# Editing a minibinder against a manganese transport regulator

The target is a manganese transport regulator from Bacillota.

Target sequence: MNSDDFYTVRGYEILEKENKPLTHSMEDYLEMIYRKSLEGGYTRINILAESLNVQPPSATKMVQKLTKLGFIKYKKYGIIQLTEKGENMGAFLLNRHRIIESFFKIIGVEEDLLVNIELMEHNITKDALDKIQRLNNFFKDNADIKESFSKYMKNK

Starting binder: MTLEEKIEKTKERIAKLRVREDEIFDEGDDSEDQRRRMKEVFEQLKASMLYLMGLLAIKAFNNN

The predicted pose of the binder on its target:
């Protein structure tokens, strides 16, 4: 099982345990916090607000909610760190995004790519995501087949 | 209404529903009523997102 499979399993385990579903905004925040934490292990309100194109008070309010839900430790000097639960969820959300992005690129979706990714990722089931990941890996491991598929799509 | 107008109106509806979703969550009383309203807005978001996905597929077909 590679690291992407590991995060997918953990992400769905966390989602199954929550009594309330996370809002779409909460998922966006967790994914972005994870992205910004990759290099140094933390982020800050101003960085997060800029990245999400929201006002700092709005980002503060959401970070406090995610702290109460157990995803974040909000520390002195405005430092935002993910808990283990938050790290697993954030990694899952980013991995889900990348799996779907790769799939759309393979099948040649160019226009409205980001919008299509956003629409699919919030609604995709565990099994469908697993099958898409397997398809992506098949093309990655079989360059000749990927080239043939690309030629087929161009002749449509 | 044109395809482009349908796309834009559906995007606006989704944005409003996301605001509504956060508002219902912020009410925070964990009552049966809050859980019901969260489920309703989630289903409305899902329906609107699937509709938008369909509109974008039609747009992509028409451009080919």
């Amino acid at each position: 099982m590679n690291s992407d499979d590991f995060y997918t399993v953990r992400g769905y385990e966390i989602l199954e345990k929550e009594n309330k579903p996370l809002t779409h905004s909460m998922e966006d925040y967790l994914e972005m916090i994870y992205r910004k934490s990759l290099e140094g292990g933390y982020t800050r309100i101003n960085i997060l607000a800029e990245s999400l194109n929201v006002q700092p008070p709005s980002a503060t309010k959401m970070v406090q909610k995610l702290t109460k839900l157990g995803f974040i430790k909000y520390k002195k000097y405005g430092i935002i760190q993910l808990t283990e639960k938050g790290e697993n969820m954030g990694a899952f959300l980013l991995n889900r995004h990348r799996i779907i992005e790769s799939f759309f690129k393979i099948i040649g979706v160019e226009e409205d790519l980001l919008v299509n990714i956003e629409l699919m990722e919030h609604n995709i089931t565990k099994d469908a995501l697993d099958k898409i990941q397997r398809l992506n890996n098949f093309f990655k491991d079989n360059a000749d087949i990927k080239e043939s598929f690309s030629k087929y799509m161009k002749n449509k | 209404m044109t395809l482009e107008e349908k796309i834009e109106k559906t995007k606006e509806r989704i944005a409003k529903l996301r605001v509504r979703e956060d508002e219902i969550f912020d009410e925070g009383d964990d009552s049966e009523d809050q859980r019901r309203r969260m489920k309703e807005v989630f289903e409305q978001l899902k329906a609107s997102m699937l509709y938008l996905m369909g509109l974008l597929a039609i747009k992509a077909f028409n451009n080919n």

All structures and binding effects here are computed predictions, not experimental measurements.

## 1. Asp26Gln + Asp30Ser

Binder Asp26, in helix 1, forms salt bridges with target Lys61 and Lys65, while Asp30, in the loop, pairs with target Lys20.

Predicted binding is much weaker, so the starting design remains the parent sequence, the best so far. The mutant has no reliable pose. Removing two negative charges that face lysines is a plausible cause.

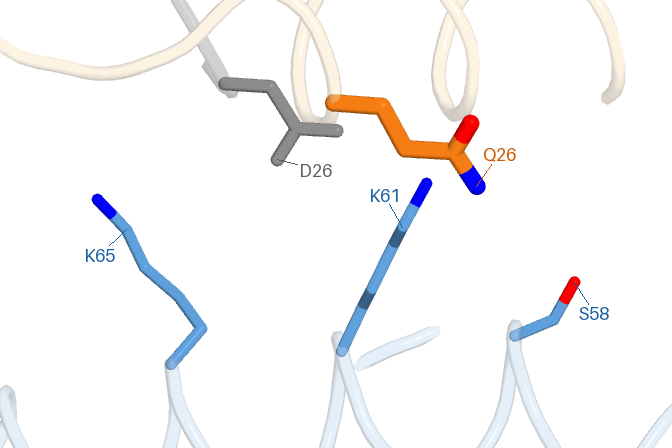
Asp26Gln beside target Ser58, Lys61 and Lys65, with the old side chain gray, the new one orange and the target's residues blue. The close-ups each come from a single predicted structure, whose polar contacts are dashed; the text follows the consensus of the predictions, so the two can differ.

## 2. Phe42Leu + Lys46Ala + Met49Ser

In binder helix 2, Phe42 rests on target His24, Lys46 grazes target Asn123, and Met49 lies against target Leu119.

This mutant is superior by the score and becomes the parent sequence. Ser49 still meets Leu119, Leu42 only brushes His24, and binder Asp30 loses its salt bridge. Smaller side chains may help the helix settle, though no single edit can be credited.

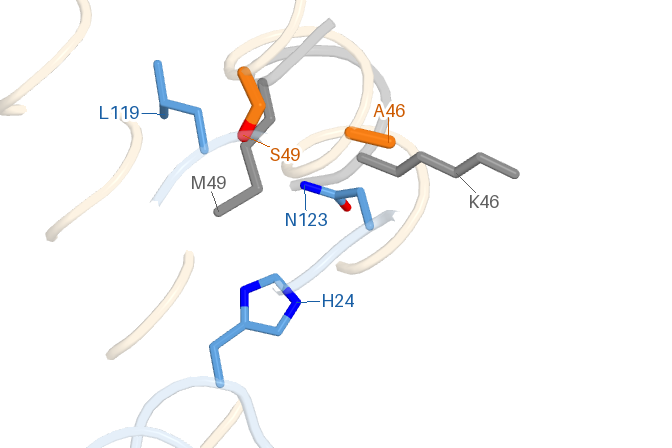
Met49Ser and Lys46Ala with target His24, Leu119 and Asn123.

## 3. Glu12Ala + Leu52Ala

Binder Glu12 has no lasting contact with the target, while Leu52 sits against target Leu119.

Predicted binding is stronger, and both edits join the parent sequence. Ala12 remains unengaged and Ala52 still reaches Leu119. The contacts offer little explanation, though alanine generally suits helices and may relieve crowding.

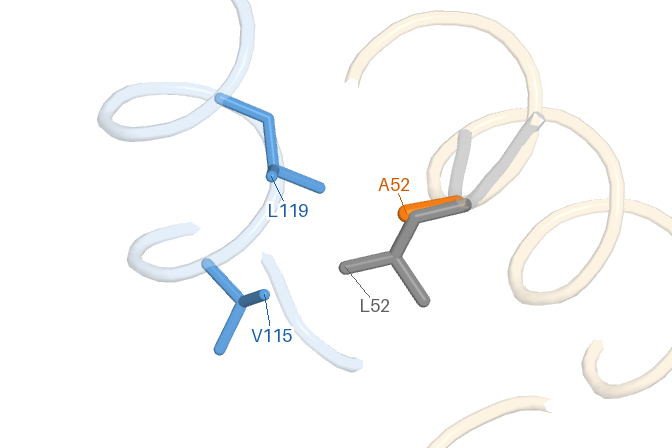
Leu52Ala beside target Val115 and Leu119.

## 4. Ile14Glu + Asp26Leu

Binder Ile14 skims target Leu119, and Asp26 pairs with target Lys65.

The result is far inferior by the score. Leu26 finds no stable partner, and Glu14 puts a charge near the oily Leu119. Either mismatch could be costly.

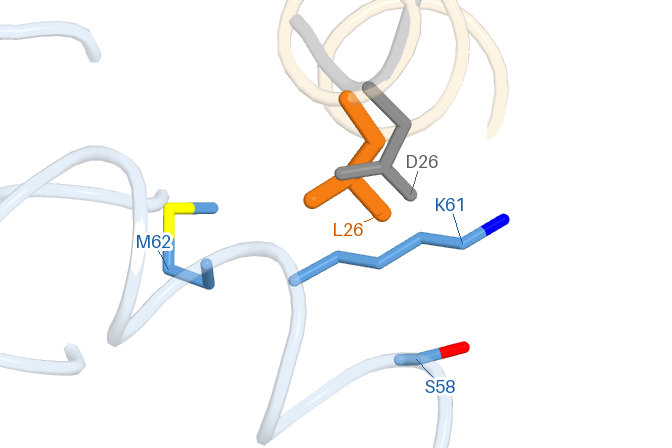
Asp26Leu near target Ser58, Lys61 and Met62, with the old binder laid onto the new pose.

## 5. Lys11Arg + Asp22Tyr + Met53Phe

Binder Lys11 grazes target Val115, Asp22 hydrogen-bonds to target Thr23 and Ser25, and Met53 lies across target Leu119 and Met120.

Predicted binding is far weaker, and the complex cannot be modelled with confidence. Two rigid rings may fit poorly where smaller or more flexible side chains sat.

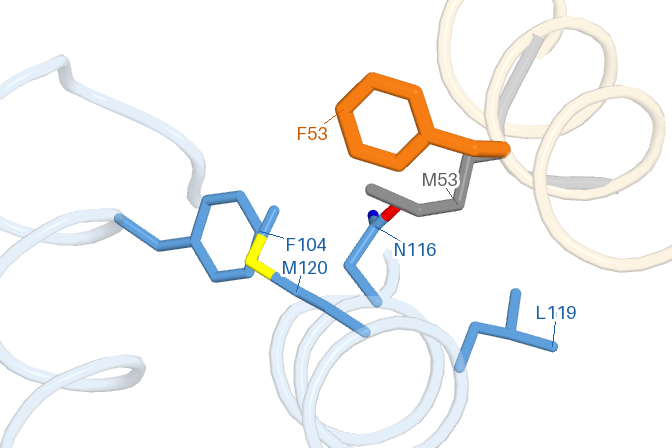
Met53Phe laid onto the earlier pose, near target Phe104, Asn116, Leu119 and Met120.

## 6. Asp26Glu + Leu56Trp

Binder Asp26 holds the salt bridge to target Lys65, and Leu56 nestles against target Asp112 and Val115.

By the score, the mutant is greatly inferior. Glu26 keeps the bridge and Trp56 additionally reaches target Asn116, but binder Phe25 loses its packing and backbone hydrogen bond with target Lys20. The larger side chains may shift the binder's seating.

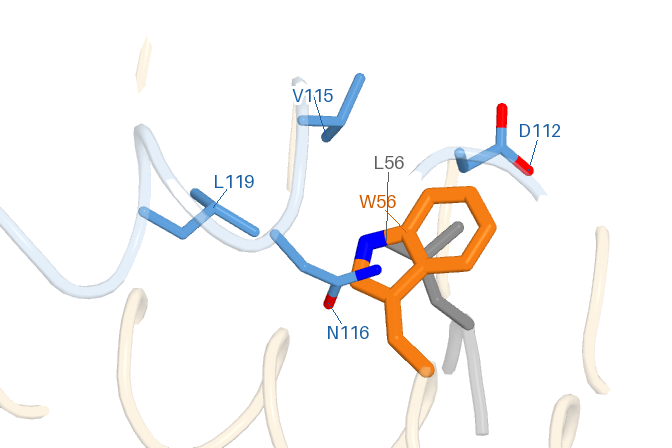
Leu56Trp among target Asp112, Val115, Asn116 and Leu119.

## 7. Ala52Leu + Lys59Glu

Binder Ala52 touches target Leu119, and Lys59 bridges to target Glu111 and Asp112.

Much weaker binding is predicted. Glu59 now faces two like charges, so repulsion is a likely cause. Restoring Leu52 may contribute too, as binder Ala46 and Ser49 lose contacts they had acquired with target Asn123.

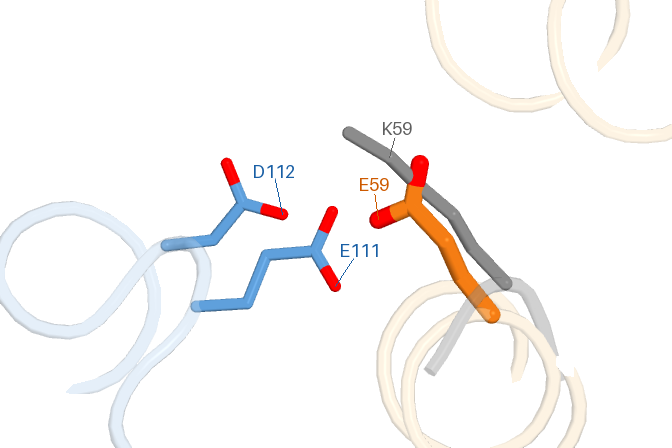
Lys59Glu facing target Glu111 and Asp112.

## 8. Arg18Asn + Asp29Asn + Lys59Arg

Binder Arg18 leans on target His24 and pairs with target Asp28. Asp29 brushes target Lys20, and Lys59 engages target Glu111 and Asp112.

Predicted binding is essentially unchanged, and the parent sequence stays. Asn18 loses its salt bridge, Asn29 is unengaged, and Arg59 pairs only with Asp112. The Arg18 bridge may be dispensable, unless another edit compensates.

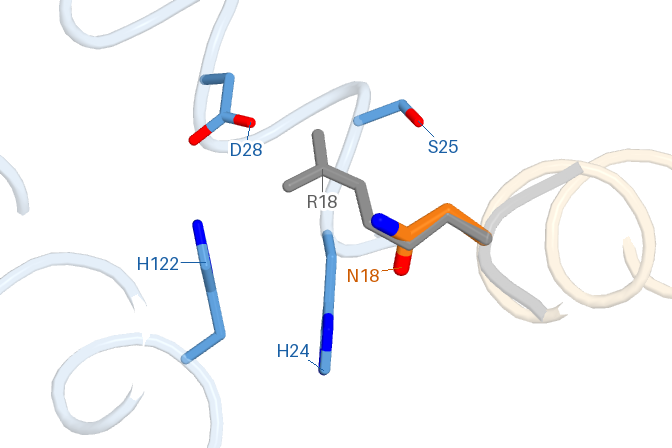
Arg18Asn near target His24, Ser25, Asp28 and His122.

## 9. Ile14Tyr + Arg18Thr + Glu21Asn

Binder Ile14 just reaches target Leu119, and Arg18 meets target His24 and Asp28. Glu21 lies against target Thr23 and His24, hydrogen-bonding to the latter's backbone.

This combination is far inferior by the score. Tyr14 gains a hydrogen bond to His24 and packs against Leu119, but Thr18 loses the salt bridge, and Asn21 keeps its backbone bond without packing on His24. The new contacts apparently cannot offset a looser grip here.

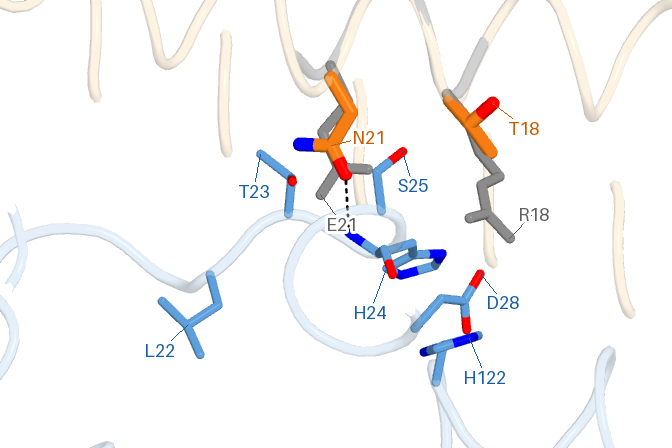
Glu21Asn and Arg18Thr around target Thr23, His24, Ser25 and Asp28.

## 10. Glu21Thr + Met53Val

Binder Glu21 grips target Thr23 and His24, while Met53 spans target Leu119 and Met120.

Predicted binding becomes much weaker. Thr21 loses His24, including the backbone hydrogen bond, and Val53 loses Met120. Both replacements are probably too short, and their early branching is also unfavorable in helices.

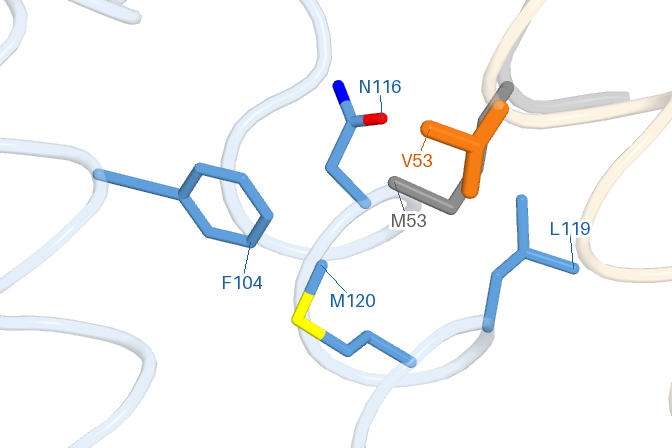
Met53Val near target Phe104, Asn116, Leu119 and Met120.

## 11. Asp22Ser + Ala46Met + Leu56Ile

Binder Asp22 hydrogen-bonds to target Thr23 and Ser25, Ala46 meets target Asn123, and Leu56 rests on target Asp112 and Val115.

The score marks this mutant as far inferior. Met46 keeps its contact, but Ser22 loses both hydrogen bonds and Ile56 only skims the surface. Binder Asn63 also lets go of target Glu111. Serine's short reach and isoleucine's different branching may loosen both helices.

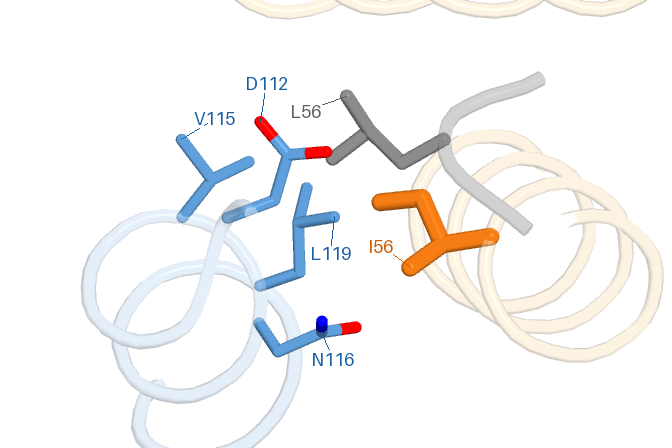
Leu56Ile beside target Asp112, Val115, Asn116 and Leu119.

## 12. Asp26Asn + Ala46Tyr + Leu56Val

Binder Asp26 pairs with target Lys65, Ala46 touches target Asn123, and Leu56 covers target Asp112 and Val115.

Predicted binding is much weaker, with no trustworthy pose. The lost charge at 26, added bulk at 46 and shorter reach at 56 are all possible causes.

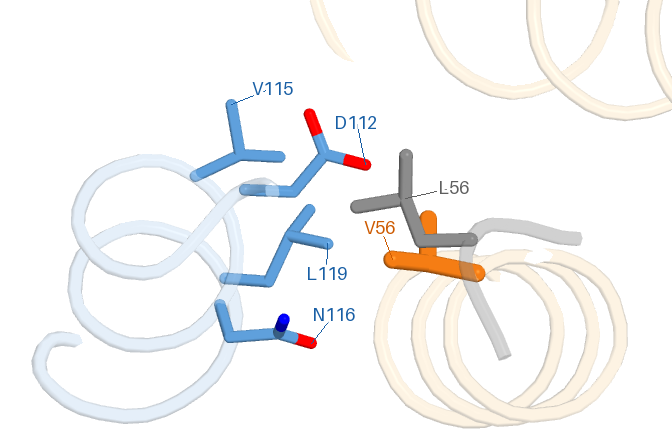
Leu56Val near target Asp112, Val115, Asn116 and Leu119.

## 13. Gln34Glu + Leu45Tyr

In binder helix 2, Gln34 grazes target Lys20 and Leu45 sits against target His24.

The pair proves far inferior by the score. Glu34 gains a salt bridge to Lys20, and Tyr45 reaches target Asn123 as well as His24. However, binder Ala46 stops packing against Asn123, and Ser49 against target Leu119. The ring may prop the helix away.

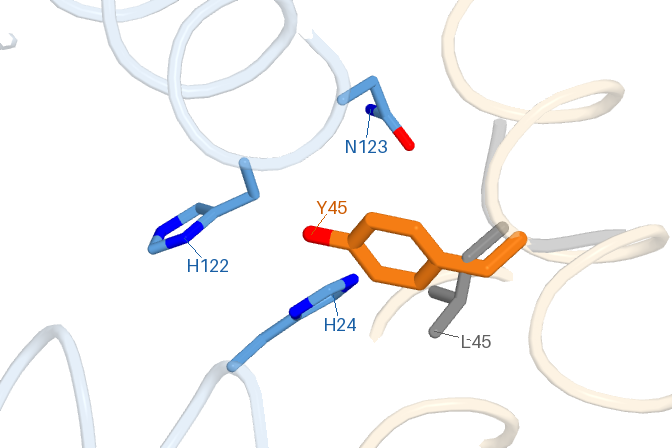
Leu45Tyr among target His24, His122 and Asn123.

## 14. Ala52Phe + Ala60His

Binder Ala52 meets target Leu119, while Ala60 lightly touches target Glu111.

Binding is predicted to be far weaker. Phe52 adds target Val115 and His60 hydrogen-bonds to Glu111, yet binder Ala46 and Ser49 lose their hold on target Asn123. The same loss accompanied the return of Leu52, suggesting that bulk here displaces the helix.

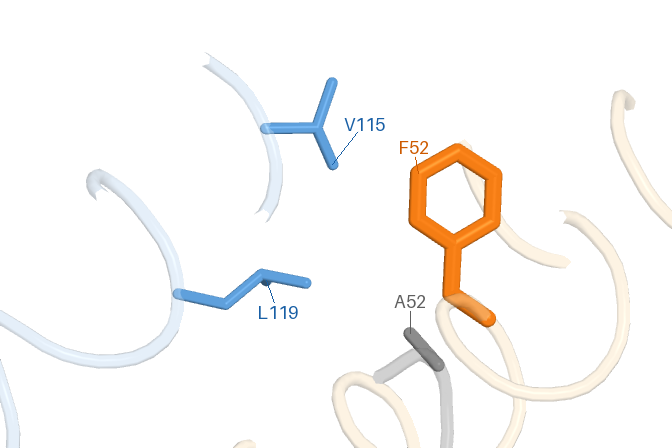
Ala52Phe against target Val115 and Leu119.

## 15. Glu21Lys + Asp26Glu + Gln34Ser

Binder Glu21 hydrogen-bonds to the backbone of target His24, Asp26 pairs with target Lys65, and Gln34 skims target Lys20.

The mutant is greatly inferior by the score, and its placement is uncertain. Lysine cannot accept a hydrogen bond as glutamate does, which may matter, though Glu26 has also appeared in another much weaker prediction.

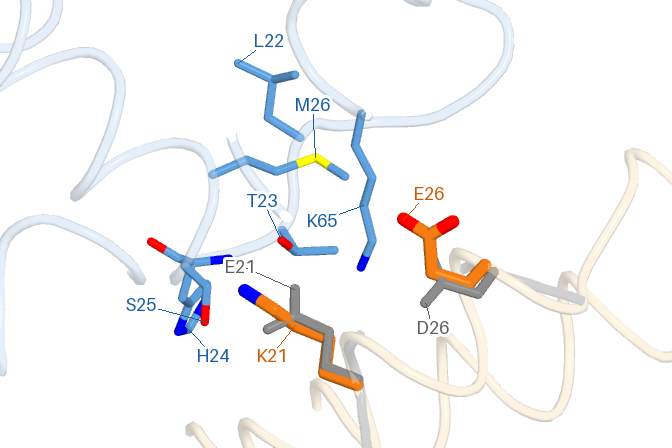
Glu21Lys and Asp26Glu laid onto the earlier pose, near target Thr23, His24, Ser25 and Lys65.

## 16. Asp22Gln + Asp30Asn

Binder Asp22 hydrogen-bonds to target Thr23 and Ser25, while Asp30 has no persistent partner.

Predicted binding is stronger, making this the new parent sequence. Gln22 keeps the Thr23 bond and packs against both Thr23 and target Met62, while binder Arg18 takes over the bond to Ser25. Asn30 remains free. Glutamine's extra reach is a plausible explanation, although the edits are not tested separately.

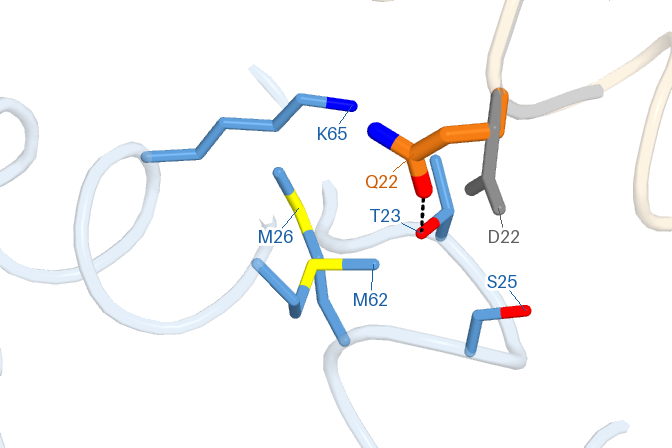
Asp22Gln among target Thr23, Ser25, Met26, Met62 and Lys65.

## 17. Arg18Gln + Asp26Thr + Leu42Ala

Binder Arg18 now engages target His24, Ser25 and Asp28. Asp26 packs and pairs with target Lys65, and Leu42 brushes His24.

Predicted binding is far weaker, and no dependable pose emerges. Two salt-bridging side chains disappear together. Since Arg18 was once replaced with little effect, Asp26 is the likelier loss.

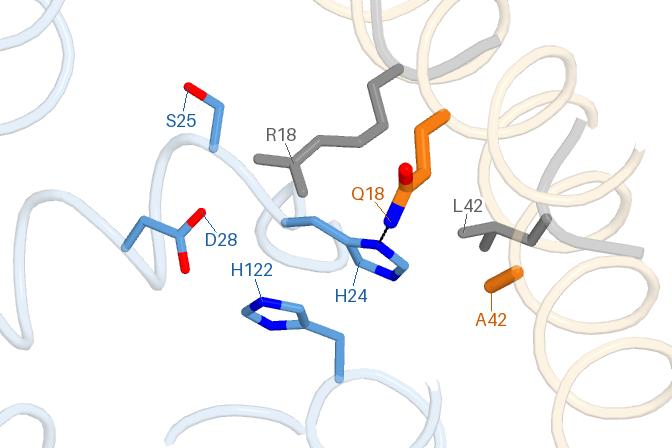
Arg18Gln and Leu42Ala with target His24, Ser25, Asp28 and His122.

## 18. Asp29Glu + Leu50Phe + Met53Ile

Binder Asp29 and Leu50 have no regular partners on the target, while Met53 covers target Leu119 and Met120.

By the score, the mutant is about level with the parent sequence, which is retained. Ile53 keeps both contacts, Phe50 reaches Met120 and target Asn123, and Glu29 stays free. The added packing brings no evident gain.

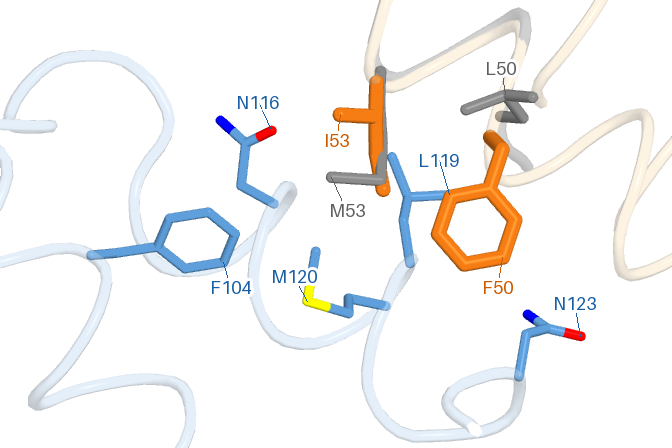
Met53Ile and Leu50Phe near target Leu119, Met120 and Asn123.

## 19. Leu50Phe + Met53Ile

These two edits return without Asp29Glu, again replacing the binder's unengaged Leu50 and the Met53 that lies on target Leu119 and Met120.

Predicted binding again scarcely changes, and the parent sequence stands. Phe50 and Ile53 make the same contacts as in the previous mutant, so Glu29 was probably not masking a benefit.

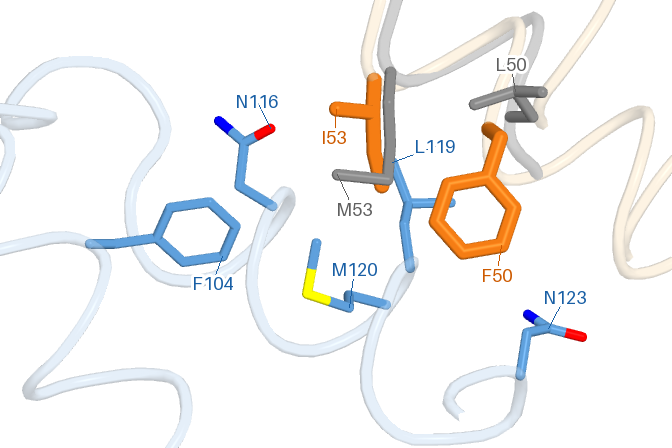
Met53Ile and Leu50Phe with target Phe104, Asn116, Leu119, Met120 and Asn123.

## What this target wants from a binder

The best design is mutant 16, which carries Glu12Ala + Asp22Gln + Asp30Asn + Phe42Leu + Lys46Ala + Met49Ser + Leu52Ala. It is far superior to the start by the score, with a confidently predicted interface.

Final binder: MTLEEKIEKTKARIAKLRVREQEIFDEGDNSEDQRRRMKEVLEQLAASSLYAMGLLAIKAFNNN

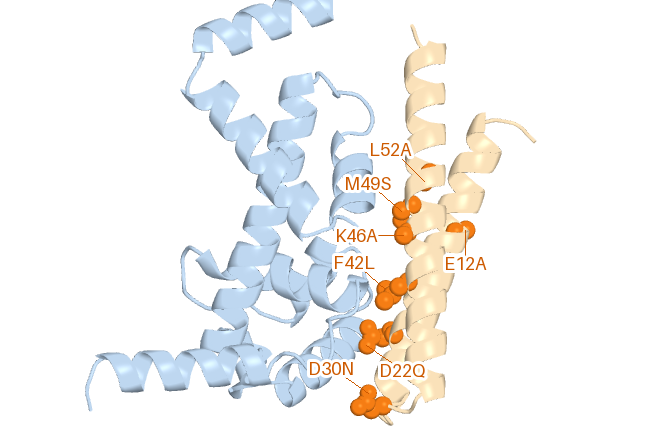
The final complex, with the target pale blue, the binder pale orange and side chains that differ from the start as orange spheres.

Because every mutant combines edits, preferences at single positions are inferences. On binder helix 1, the predictions favor polar side chains with reach: Glu21 for the backbone of target His24, and Gln22 for target Thr23 and Met62. Arg18 serves target Ser25 and Asp28 but may be less essential. Phe25 supplies a ring against target Lys20, Thr23, Met26 and Leu69. Aspartate is favored at 26, opposite target Lys65, as every mutant replacing it is far inferior, even with glutamate.

On binder helix 2, the predictions favor small residues at 46, 49 and 52, facing target Asn123 and Leu119. Medium-sized hydrophobic side chains complete the fit: Leu45 against target His24, methionine or isoleucine at 53 against target Leu119 and Met120, and Leu56 against target Val115. Position 59 suits a positive charge for target Glu111 and Asp112, with Asn63 adding a hydrogen bond to Glu111.

The predictions argue against an acid at binder position 59, short side chains at 21 and 22, and large rings at 45, 52, 53 or 56. Extra contacts are a poor bargain when they cost the binder its fit elsewhere.